The target is bS20, a protein of the small ribosomal subunit, here from a Chloroflexota bacterium. The site is a mostly helical surface crowded with arginines and lysines, with a few hydrophobic side chains among them.

The target sequence: MPSEKARRTSVKKAERNKATRSLAKSIVSRTRKAIASGDMEAANTANAEAASVLDKAVKKGSLHPNNAARRKSRLATQVSRLV

The starting binder, a 94-residue minibinder: MSEAERFERLLETVEDLGREARQARRQNASPEDAIDDYEDIIDALEALRELARNLVKKGKLSRRDARVLERRIERDLAIARRRLRRAERELAAQ

Predicted complex (target, then binder):
């Protein structure tokens, strides 16, 4: 069984991953609100920012590459469909 | 693009997100992925509801048709919110 330090380290990592996911969630929400209002420039800007945040999270080991790829693909499709 | 066209494309997005979330669940998606999926669905449904209300205000959607659509959106929101809470409980249990 892992030591108490190993478990505490895992909890810290989970907390950082949650923060990263919350940031991505915020940007996705902004993107959809911009589309609904007709502000496509804001939607495109938010989509680009979300892709950057997700890529950075993968490089730091905070997010699985497959998760980031799915989120980026979904966002790009949503923006492209609502233009 | 008109608001009606934006509504239809956003509806397509909601349907695709739902299908993808169901597929991911069948493929043993993690609670974190499920949370992300249902949060995306909820955001899309909320945007759809707002756009429908704007169409009514502009006279481009009848009040009767809007009530039917809003009832369906609220049902889907309730389902997605319930599934989100379940995924959050699963994550907390890890």
């Amino acid at each position: 069984m892992p030591s108490e330090k190993a478990r505490r380290t895992s909890v810290k990592k989970a907390e950082r991953n949650k923060a990263t996911r919350s940031l991505a969630k915020s940007i996705v929400s902004r993107t959809r609100k911009a589309i609904a209002s007709g502000d496509m420039e804001a939607a495109n800007t938010a989509n680009a920012e979300a892709a950057s945040v997700l890529d950075k999270a993968v490089k730091k080991g905070s997010l699985h590459p497959n998760n980031a790829a799915r989120r980026k693909s979904r966002l790009a499709t949503q923006v492209s469909r609502l233009v | 693009m008109s608001e009606a066209e934006r509504f239809e494309r956003l509806l397509e997005t909601v349907e695709d997100l739902g299908r993808e979330a169901r597929q991911a669940r069948r493929q043993n998606a993690s609670p974190e992925d499920a949370i992300d999926d249902y949060e995306d669905i909820i955001d899309a449904l909320e945007a759809l509801r707002e756009l429908a209300r704007n169409l009514v205000k502009k006279g481009k959607l009848s009040r009767r048709d809007a009530r039917v659509l809003e009832r369906r959106i609220e049902r889907d929101l309730a389902i997605a919110r319930r599934r989100l809470r379940r995924a959050e409980r699963e994550l907390a249990a890890q």

All structures and binding outcomes here are computed predictions, with nothing measured at the bench.

The binder starts out facing the site with its first two helices. On the first, Asp16 and Glu20 form salt bridges with the target's Arg81 and Arg74. On the second, Asp33, Asp36, Asp37, Asp40 and Asp43 pair with basic target residues. Each mutant is built on the running best and compared with it, beginning with this design.

Is the D43N/E88Q mutant an improvement for binding the target? No, it is predicted to be on par. Asn43 gives up the aspartate's salt bridge to target Lys25 and only grazes Ser29 and Arg32, but the binder's Glu39 picks up Lys25, which may compensate. Position 88, on the third helix, makes no lasting contact either way.

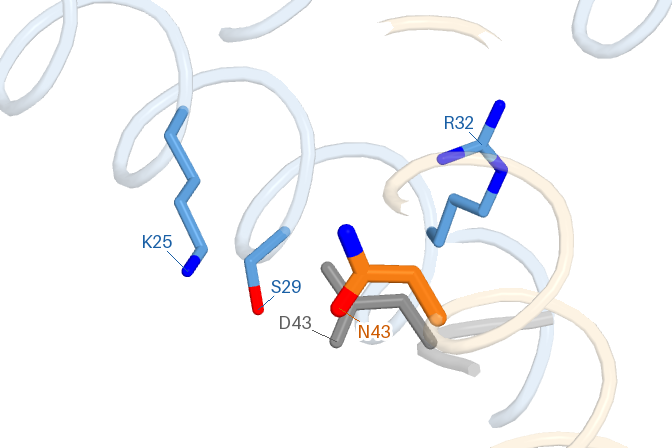
D43N beside target Lys25, Ser29 and Arg32, with the old side chain gray, the new one orange and target residues blue. Here and below, any dashes link polar atoms that lie close in one sampled model; the text counts only contacts that most of the models share.

Would E12K/E39K make this binder worse or better? Worse, by prediction, and no reliable pose emerges. Binder Glu12 had been just within reach of target Arg81, and Glu39 lay against Lys25. Both mutations put a positive charge near another, so repulsion is a plausible cause.

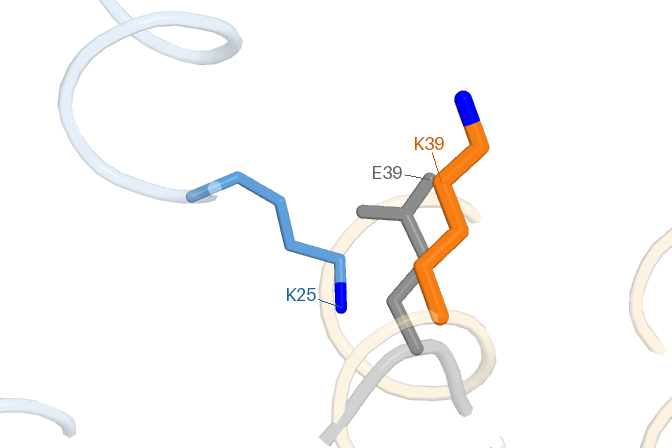
E39K with target Lys25.

Does Q23E/D36E/E88Q leave binding intact? Yes, predicted binding is essentially untouched. In the second helix, the longer Glu36 trades salt bridges with target Arg21 and Arg71 for one with Arg70 and a hydrogen bond to Asn67, apparently an even exchange. Binder positions 23 and 88 stay off the target.

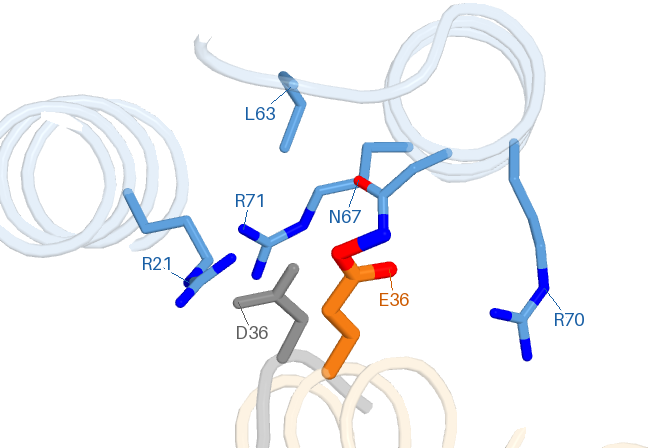
D36E among target Arg21, Leu63, Asn67, Arg70 and Arg71.

Is E32D/D43Q likely to make the binder stickier? No, likely unchanged. Asp32 turns simple contact with target Arg21 into a salt bridge and a backbone hydrogen bond. Gln43 loses the bridge to Lys25 but hydrogen-bonds to the target backbone at Lys25 and Ser29. Again, position 43 seems able to do without its charge.

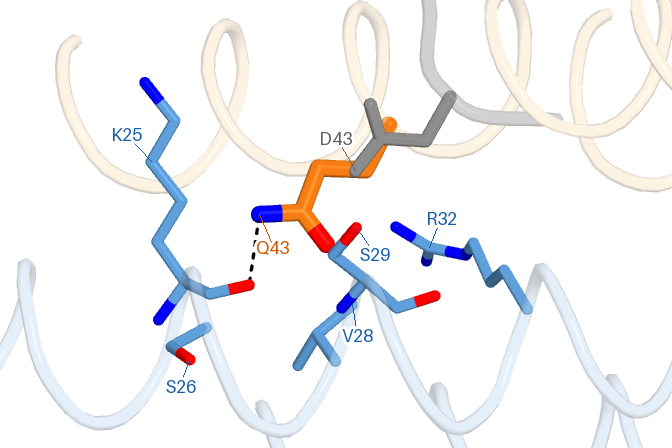
D43Q near target Lys25, Ser26, Val28, Ser29 and Arg32.

Does D40S/A47V improve on the running best? No, it comes out level in the model. Binder Asp40 bridged target Arg32 and Arg71, whereas the short serine hardly reaches Val28 and Arg32. Val47, like the alanine before it, only skims the target. The contacts don't explain why losing those bridges costs so little.

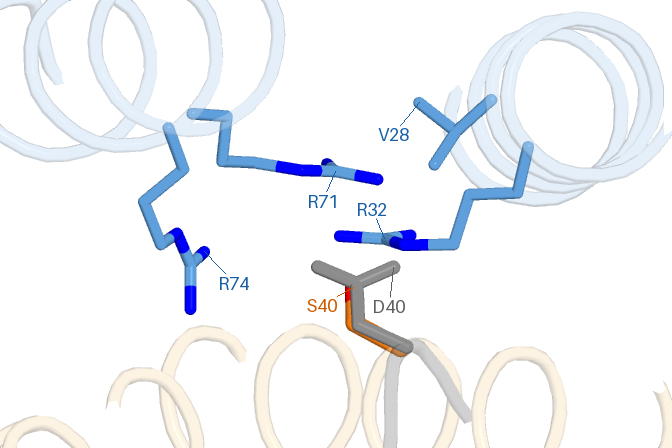
D40S with target Val28, Arg32, Arg71 and Arg74.

Would D16E/D43S hurt binding or help it? It is predicted to help, and becomes the running best. Glu16 keeps the salt bridge to target Arg81, while Ser43 leaves Lys25 to hydrogen-bond with Arg32. Elsewhere, binder Thr13 gains a hydrogen bond to Arg81 and Glu39 a bridge to Arg71, though Asp33 loses its bond to Asn67. A longer acid and a compact hydroxyl may each fit their arginine better, but their effects can't be separated.

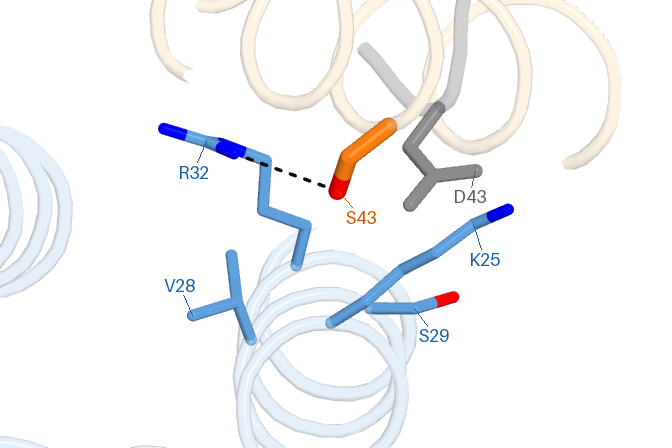
D43S beside target Lys25, Val28, Ser29 and Arg32.

Does binding survive D33S/D36E? Yes, and the model has it improving, so both mutations are carried forward. Binder Asp33 had become marginal, and Ser33 now hydrogen-bonds to target Arg70. Glu36 again swaps its bridges to Arg21 and Arg71 for one to Arg70. Since D36E brought no gain in its earlier company, the benefit may depend on the serine or the new background.

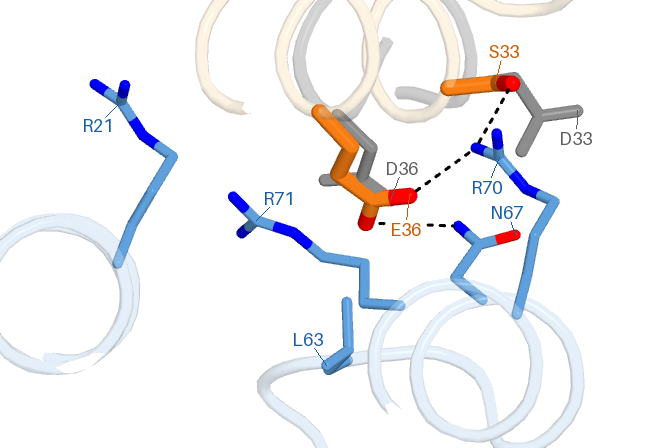
D36E and D33S with target Arg21, Leu63, Asn67, Arg70 and Arg71.

Is M1V/E20W likely to tighten binding? No, it is likely far weaker, with no dependable pose. Binder Met1 rested on target Leu82, and Glu20 formed a salt bridge with Arg74. Replacing that acid with a bulky, uncharged ring is the more obvious suspect, although neither mutation is tested alone.

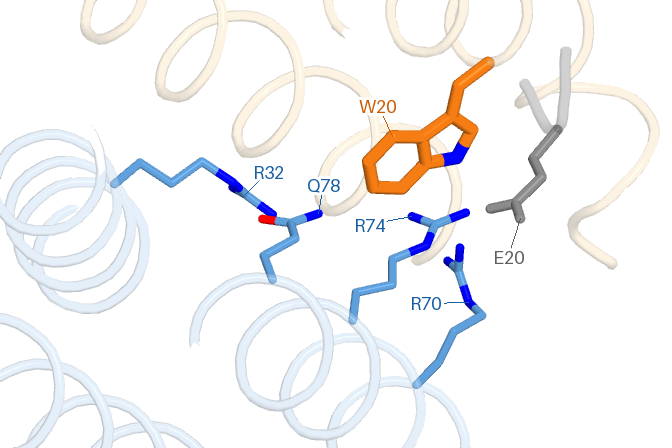
E20W laid onto the earlier design's pose, with target Arg32, Arg70, Arg74 and Gln78.

Is R9E/D40Q/E50H a step forward? No, it is a large predicted step backward, and the model cannot settle on a pose. Binder Arg9 lay against target Arg81, Glu50 brushed Lys33, and Asp40 bridged Arg32, Arg71 and Arg74. Serine was tolerated at position 40, so lost charge alone is an incomplete explanation. Glutamine's extra length or the other mutations may matter.

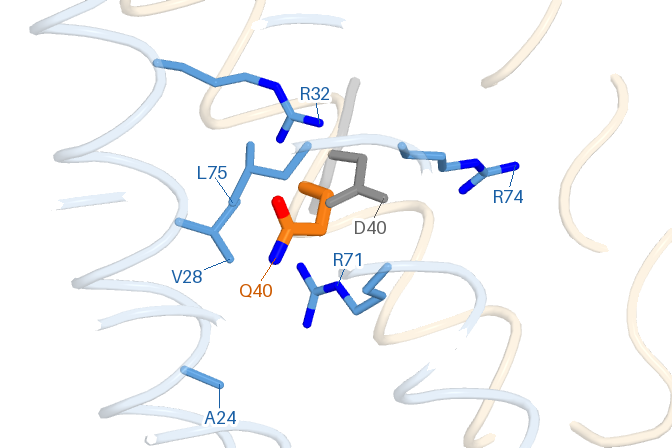
D40Q laid onto the earlier design's pose, among target Ala24, Val28, Arg32, Arg71, Arg74 and Leu75.

Would K58R/A87V make the binder worse or better? Better, the model says, and this is the new running best. Neither position holds a steady contact with the target before or after. Binder Arg9 gains contact with target Leu82, but the interface offers little else to explain the result.

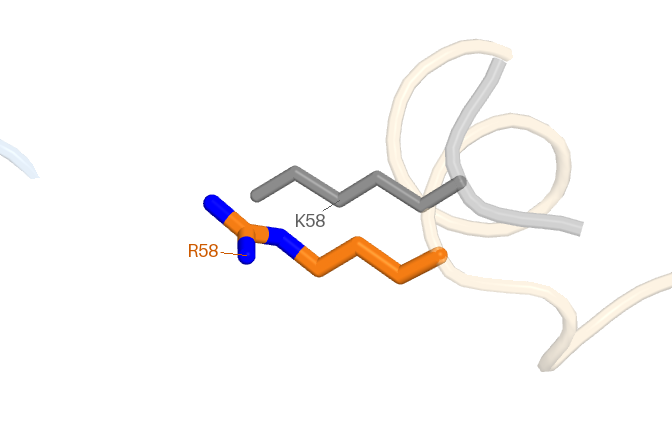
K58R, with no target residue close enough to be drawn.

Does M1V/L10D/E39R leave binding intact? No, it impairs predicted binding, and the binder docks differently. Val1 no longer touches target Leu82, and Arg39 loses the glutamate's contacts with Lys25 and Arg71. Binder Asp10 instead finds target Ile27 and Arg30. As with lysine earlier, a positive charge at 39 may be unwelcome among these basic residues.

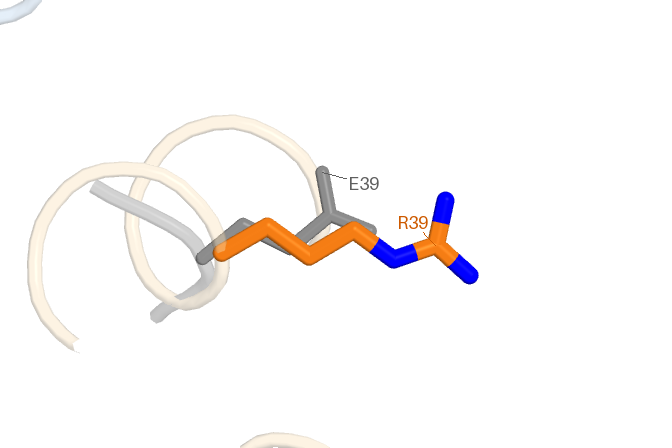
E39R, with the old binder laid onto the new pose and no target residue close enough to be drawn.

Is E39Y/D40Y/S43Q likely to make the binder stickier? No, likely much less sticky, and no convincing pose remains. The tyrosines replace acids that together engaged target Lys25, Arg32, Arg71 and Arg74, and Ser43 had its own bond to Arg32. Glutamine at 43 was tolerated before, so added bulk and lost charge at 39 and 40 are the likelier problem.

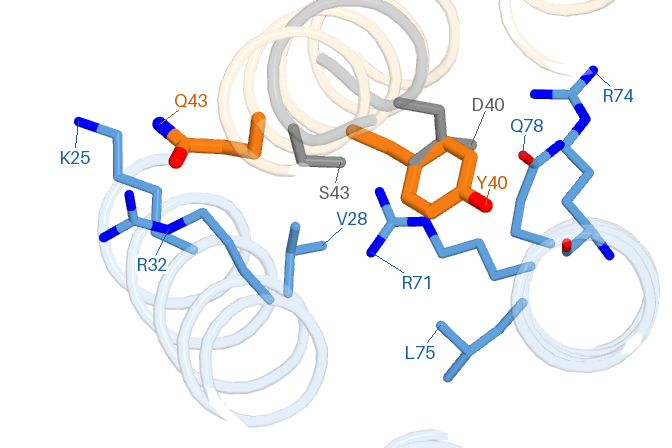
D40Y and S43Q with target Lys25, Val28, Arg32, Arg71, Arg74, Leu75 and Gln78.

Is S43D/L48A an improvement over the running best? No, the prediction is a step backward. Restoring Asp43 upgrades a hydrogen bond with target Arg32 to a salt bridge, yet the design loses ground. Binder Leu48 has no steady target contact, so trimming it could instead be loosening the binder's own fold.

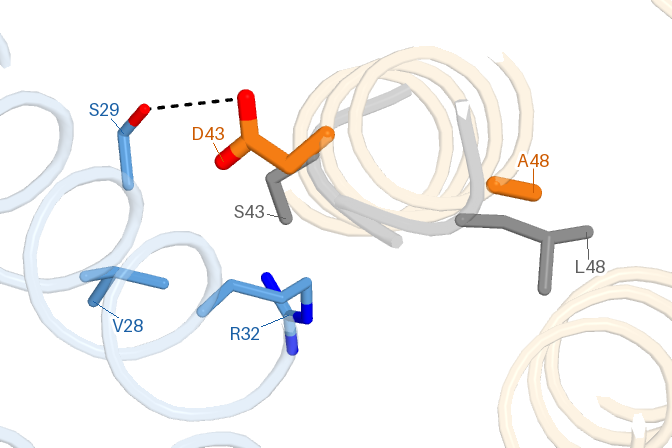
S43D and L48A with target Val28, Ser29 and Arg32.

Would S33D/N54T weaken binding or strengthen it? It is expected to weaken it. Asp33 forms a salt bridge with target Arg70 where serine made a hydrogen bond. Position 54 stays out of contact, but nearby binder Leu51 comes off target Ala36. That lost packing may outweigh the new charge pair.

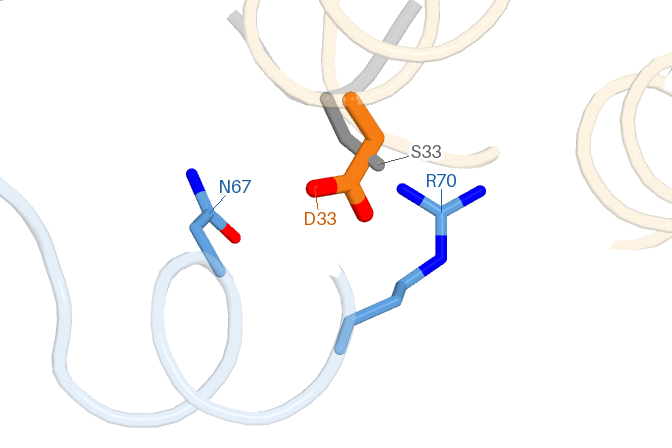
S33D beside target Asn67 and Arg70.

Does binding hold up under R9E/N54Q? No, it declines in the model. Glu9 leaves target Leu82 and bridges to Arg81, while binder Glu16 loses its own bridge to that arginine, suggesting the acids compete. Binder Ser33 also loses its bond to Arg70, and Gln54 only grazes target Ala36 and Ser37.

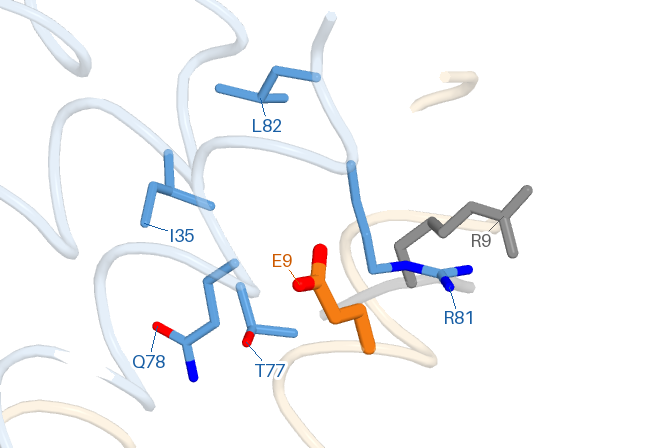
R9E near target Ile35, Thr77, Gln78, Arg81 and Leu82.

Is E16Q/D37P/A47I likely to give a firmer grip? No, likely a far poorer one, with no trustworthy pose. The mutations remove binder Glu16's bridge to target Arg81 and Asp37's bridges to Arg70 and Arg74, and enlarge Ala47 where it lay against Arg32. Proline also tends to break helices, so there are several possible causes.

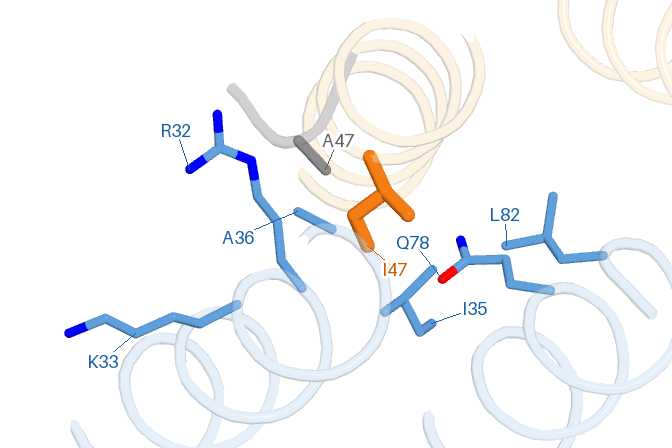
A47I with target Arg32, Lys33, Ile35, Ala36, Gln78 and Leu82.

Does F7Y/L17A/S33D improve on the running best? Yes, by a large predicted margin, and it takes over. The pose shifts. Ala17 drops the leucine's contact with target Arg74, and Asp33 leaves Arg70 to sit against His64 and make a backbone hydrogen bond with Asn67. Tyr7 stays off the target.

Along the binder's first helix, Leu10 now meets target Leu82, Glu12 meets Arg81, and Arg9 hydrogen-bonds to Arg81's backbone, while Met1 and Arg6 let go. A smaller residue at 17 may allow this reseating. S33D was also part of a losing mutant, so the gain seems to depend on the combination.

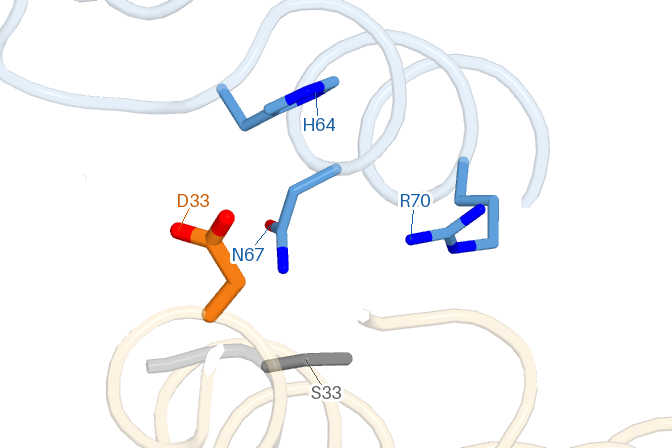
S33D with target His64, Asn67 and Arg70.

Would E12Q/S43Y make this binder worse or better? Far worse, by prediction. Gln12 loses the salt bridge to target Arg81, and Tyr43 trades the hydrogen bond with Arg32 for one with Ser29. Binder Arg9 loses its backbone bond to Arg81, and Leu10 and Thr13 come off Leu82. The lost charge, the large ring or both may be unseating the first helix.

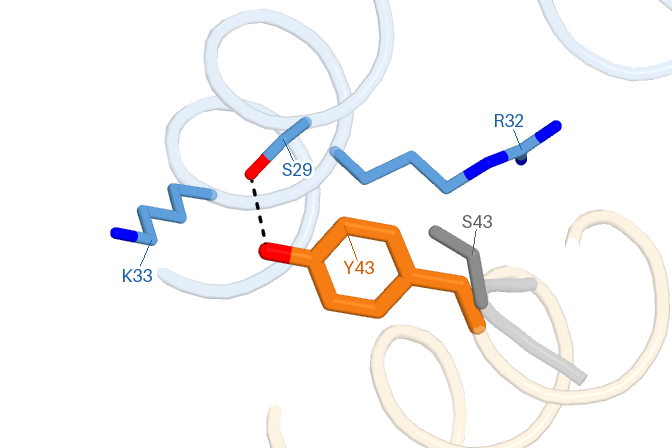
S43Y beside target Ser29, Arg32 and Lys33.

Does E36Y/E50R/R58M leave binding intact? Yes, predicted binding is about the same, so the running best stays. Tyr36 gives up salt bridges to target Arg21, Lys25 and Arg71 but lies against Arg21 and hydrogen-bonds to it, which may compensate. Arg50 touches target Ala36 as the glutamate did, and Met58 loses the arginine's hold on Ser37 with no evident net cost.

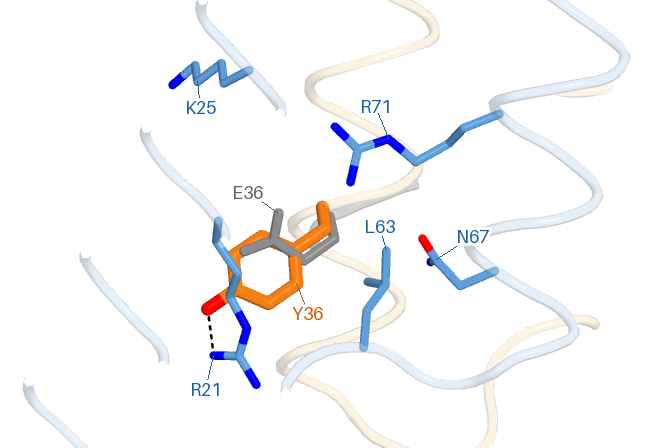
E36Y among target Arg21, Lys25, Leu63, Asn67 and Arg71.

The best design overall is the F7Y/L17A/S33D mutant. It differs from the start by F7Y/D16E/L17A/D36E/D43S/K58R/A87V, with position 33 back at aspartate. It is predicted to bind far better than the starting binder, through a confidently modelled interface.

Its sequence: MSEAERYERLLETVEEAGREARQARRQNASPEDAIEDYEDIISALEALRELARNLVKRGKLSRRDARVLERRIERDLAIARRRLRRVERELAAQ

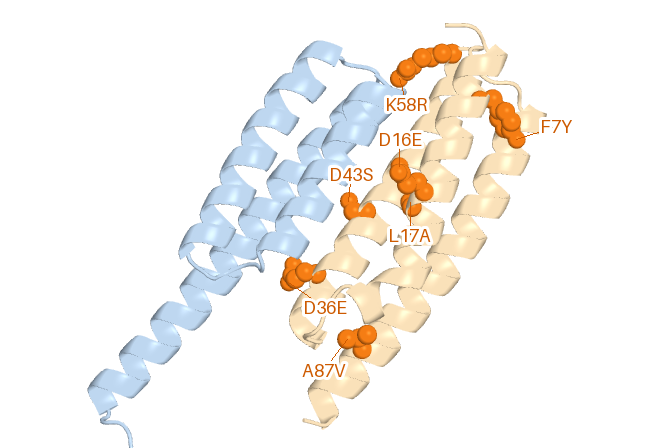
The final complex, with the target pale blue, the binder pale orange and side chains that differ from the start as orange spheres.

The predictions favor a binder that meets this target's positive charges with well-placed acids. On the first helix, Glu12 and Glu16 pair with target Arg81, and Glu20 with Arg74. On the second, Asp37 pairs with Arg70 and Arg74, Glu39 with Lys25, and Asp40 with Arg32 and Arg74. Binder Glu36 engages Arg21, Lys25 and Arg71, though a mutant with tyrosine there holds level.

Around those acids, the predictions favor hydrophobic contact, with binder Leu10 and Leu51 on target Leu82 and Leu51 also on Ala36. They favor hydrogen bonds from binder Arg9 and Thr13 to Arg81, and small residues in the form of Ala17 and Ser43, the latter bonding to target Arg32.

Since mutations always come in groups, the warnings are inferences. The modelled results argue against positive charge at binder positions 12 and 39, aromatic bulk at 20, 39, 40 and 43, and proline at 37. They also discourage adding acids indiscriminately: at position 9, a new salt bridge comes with the loss of an existing one.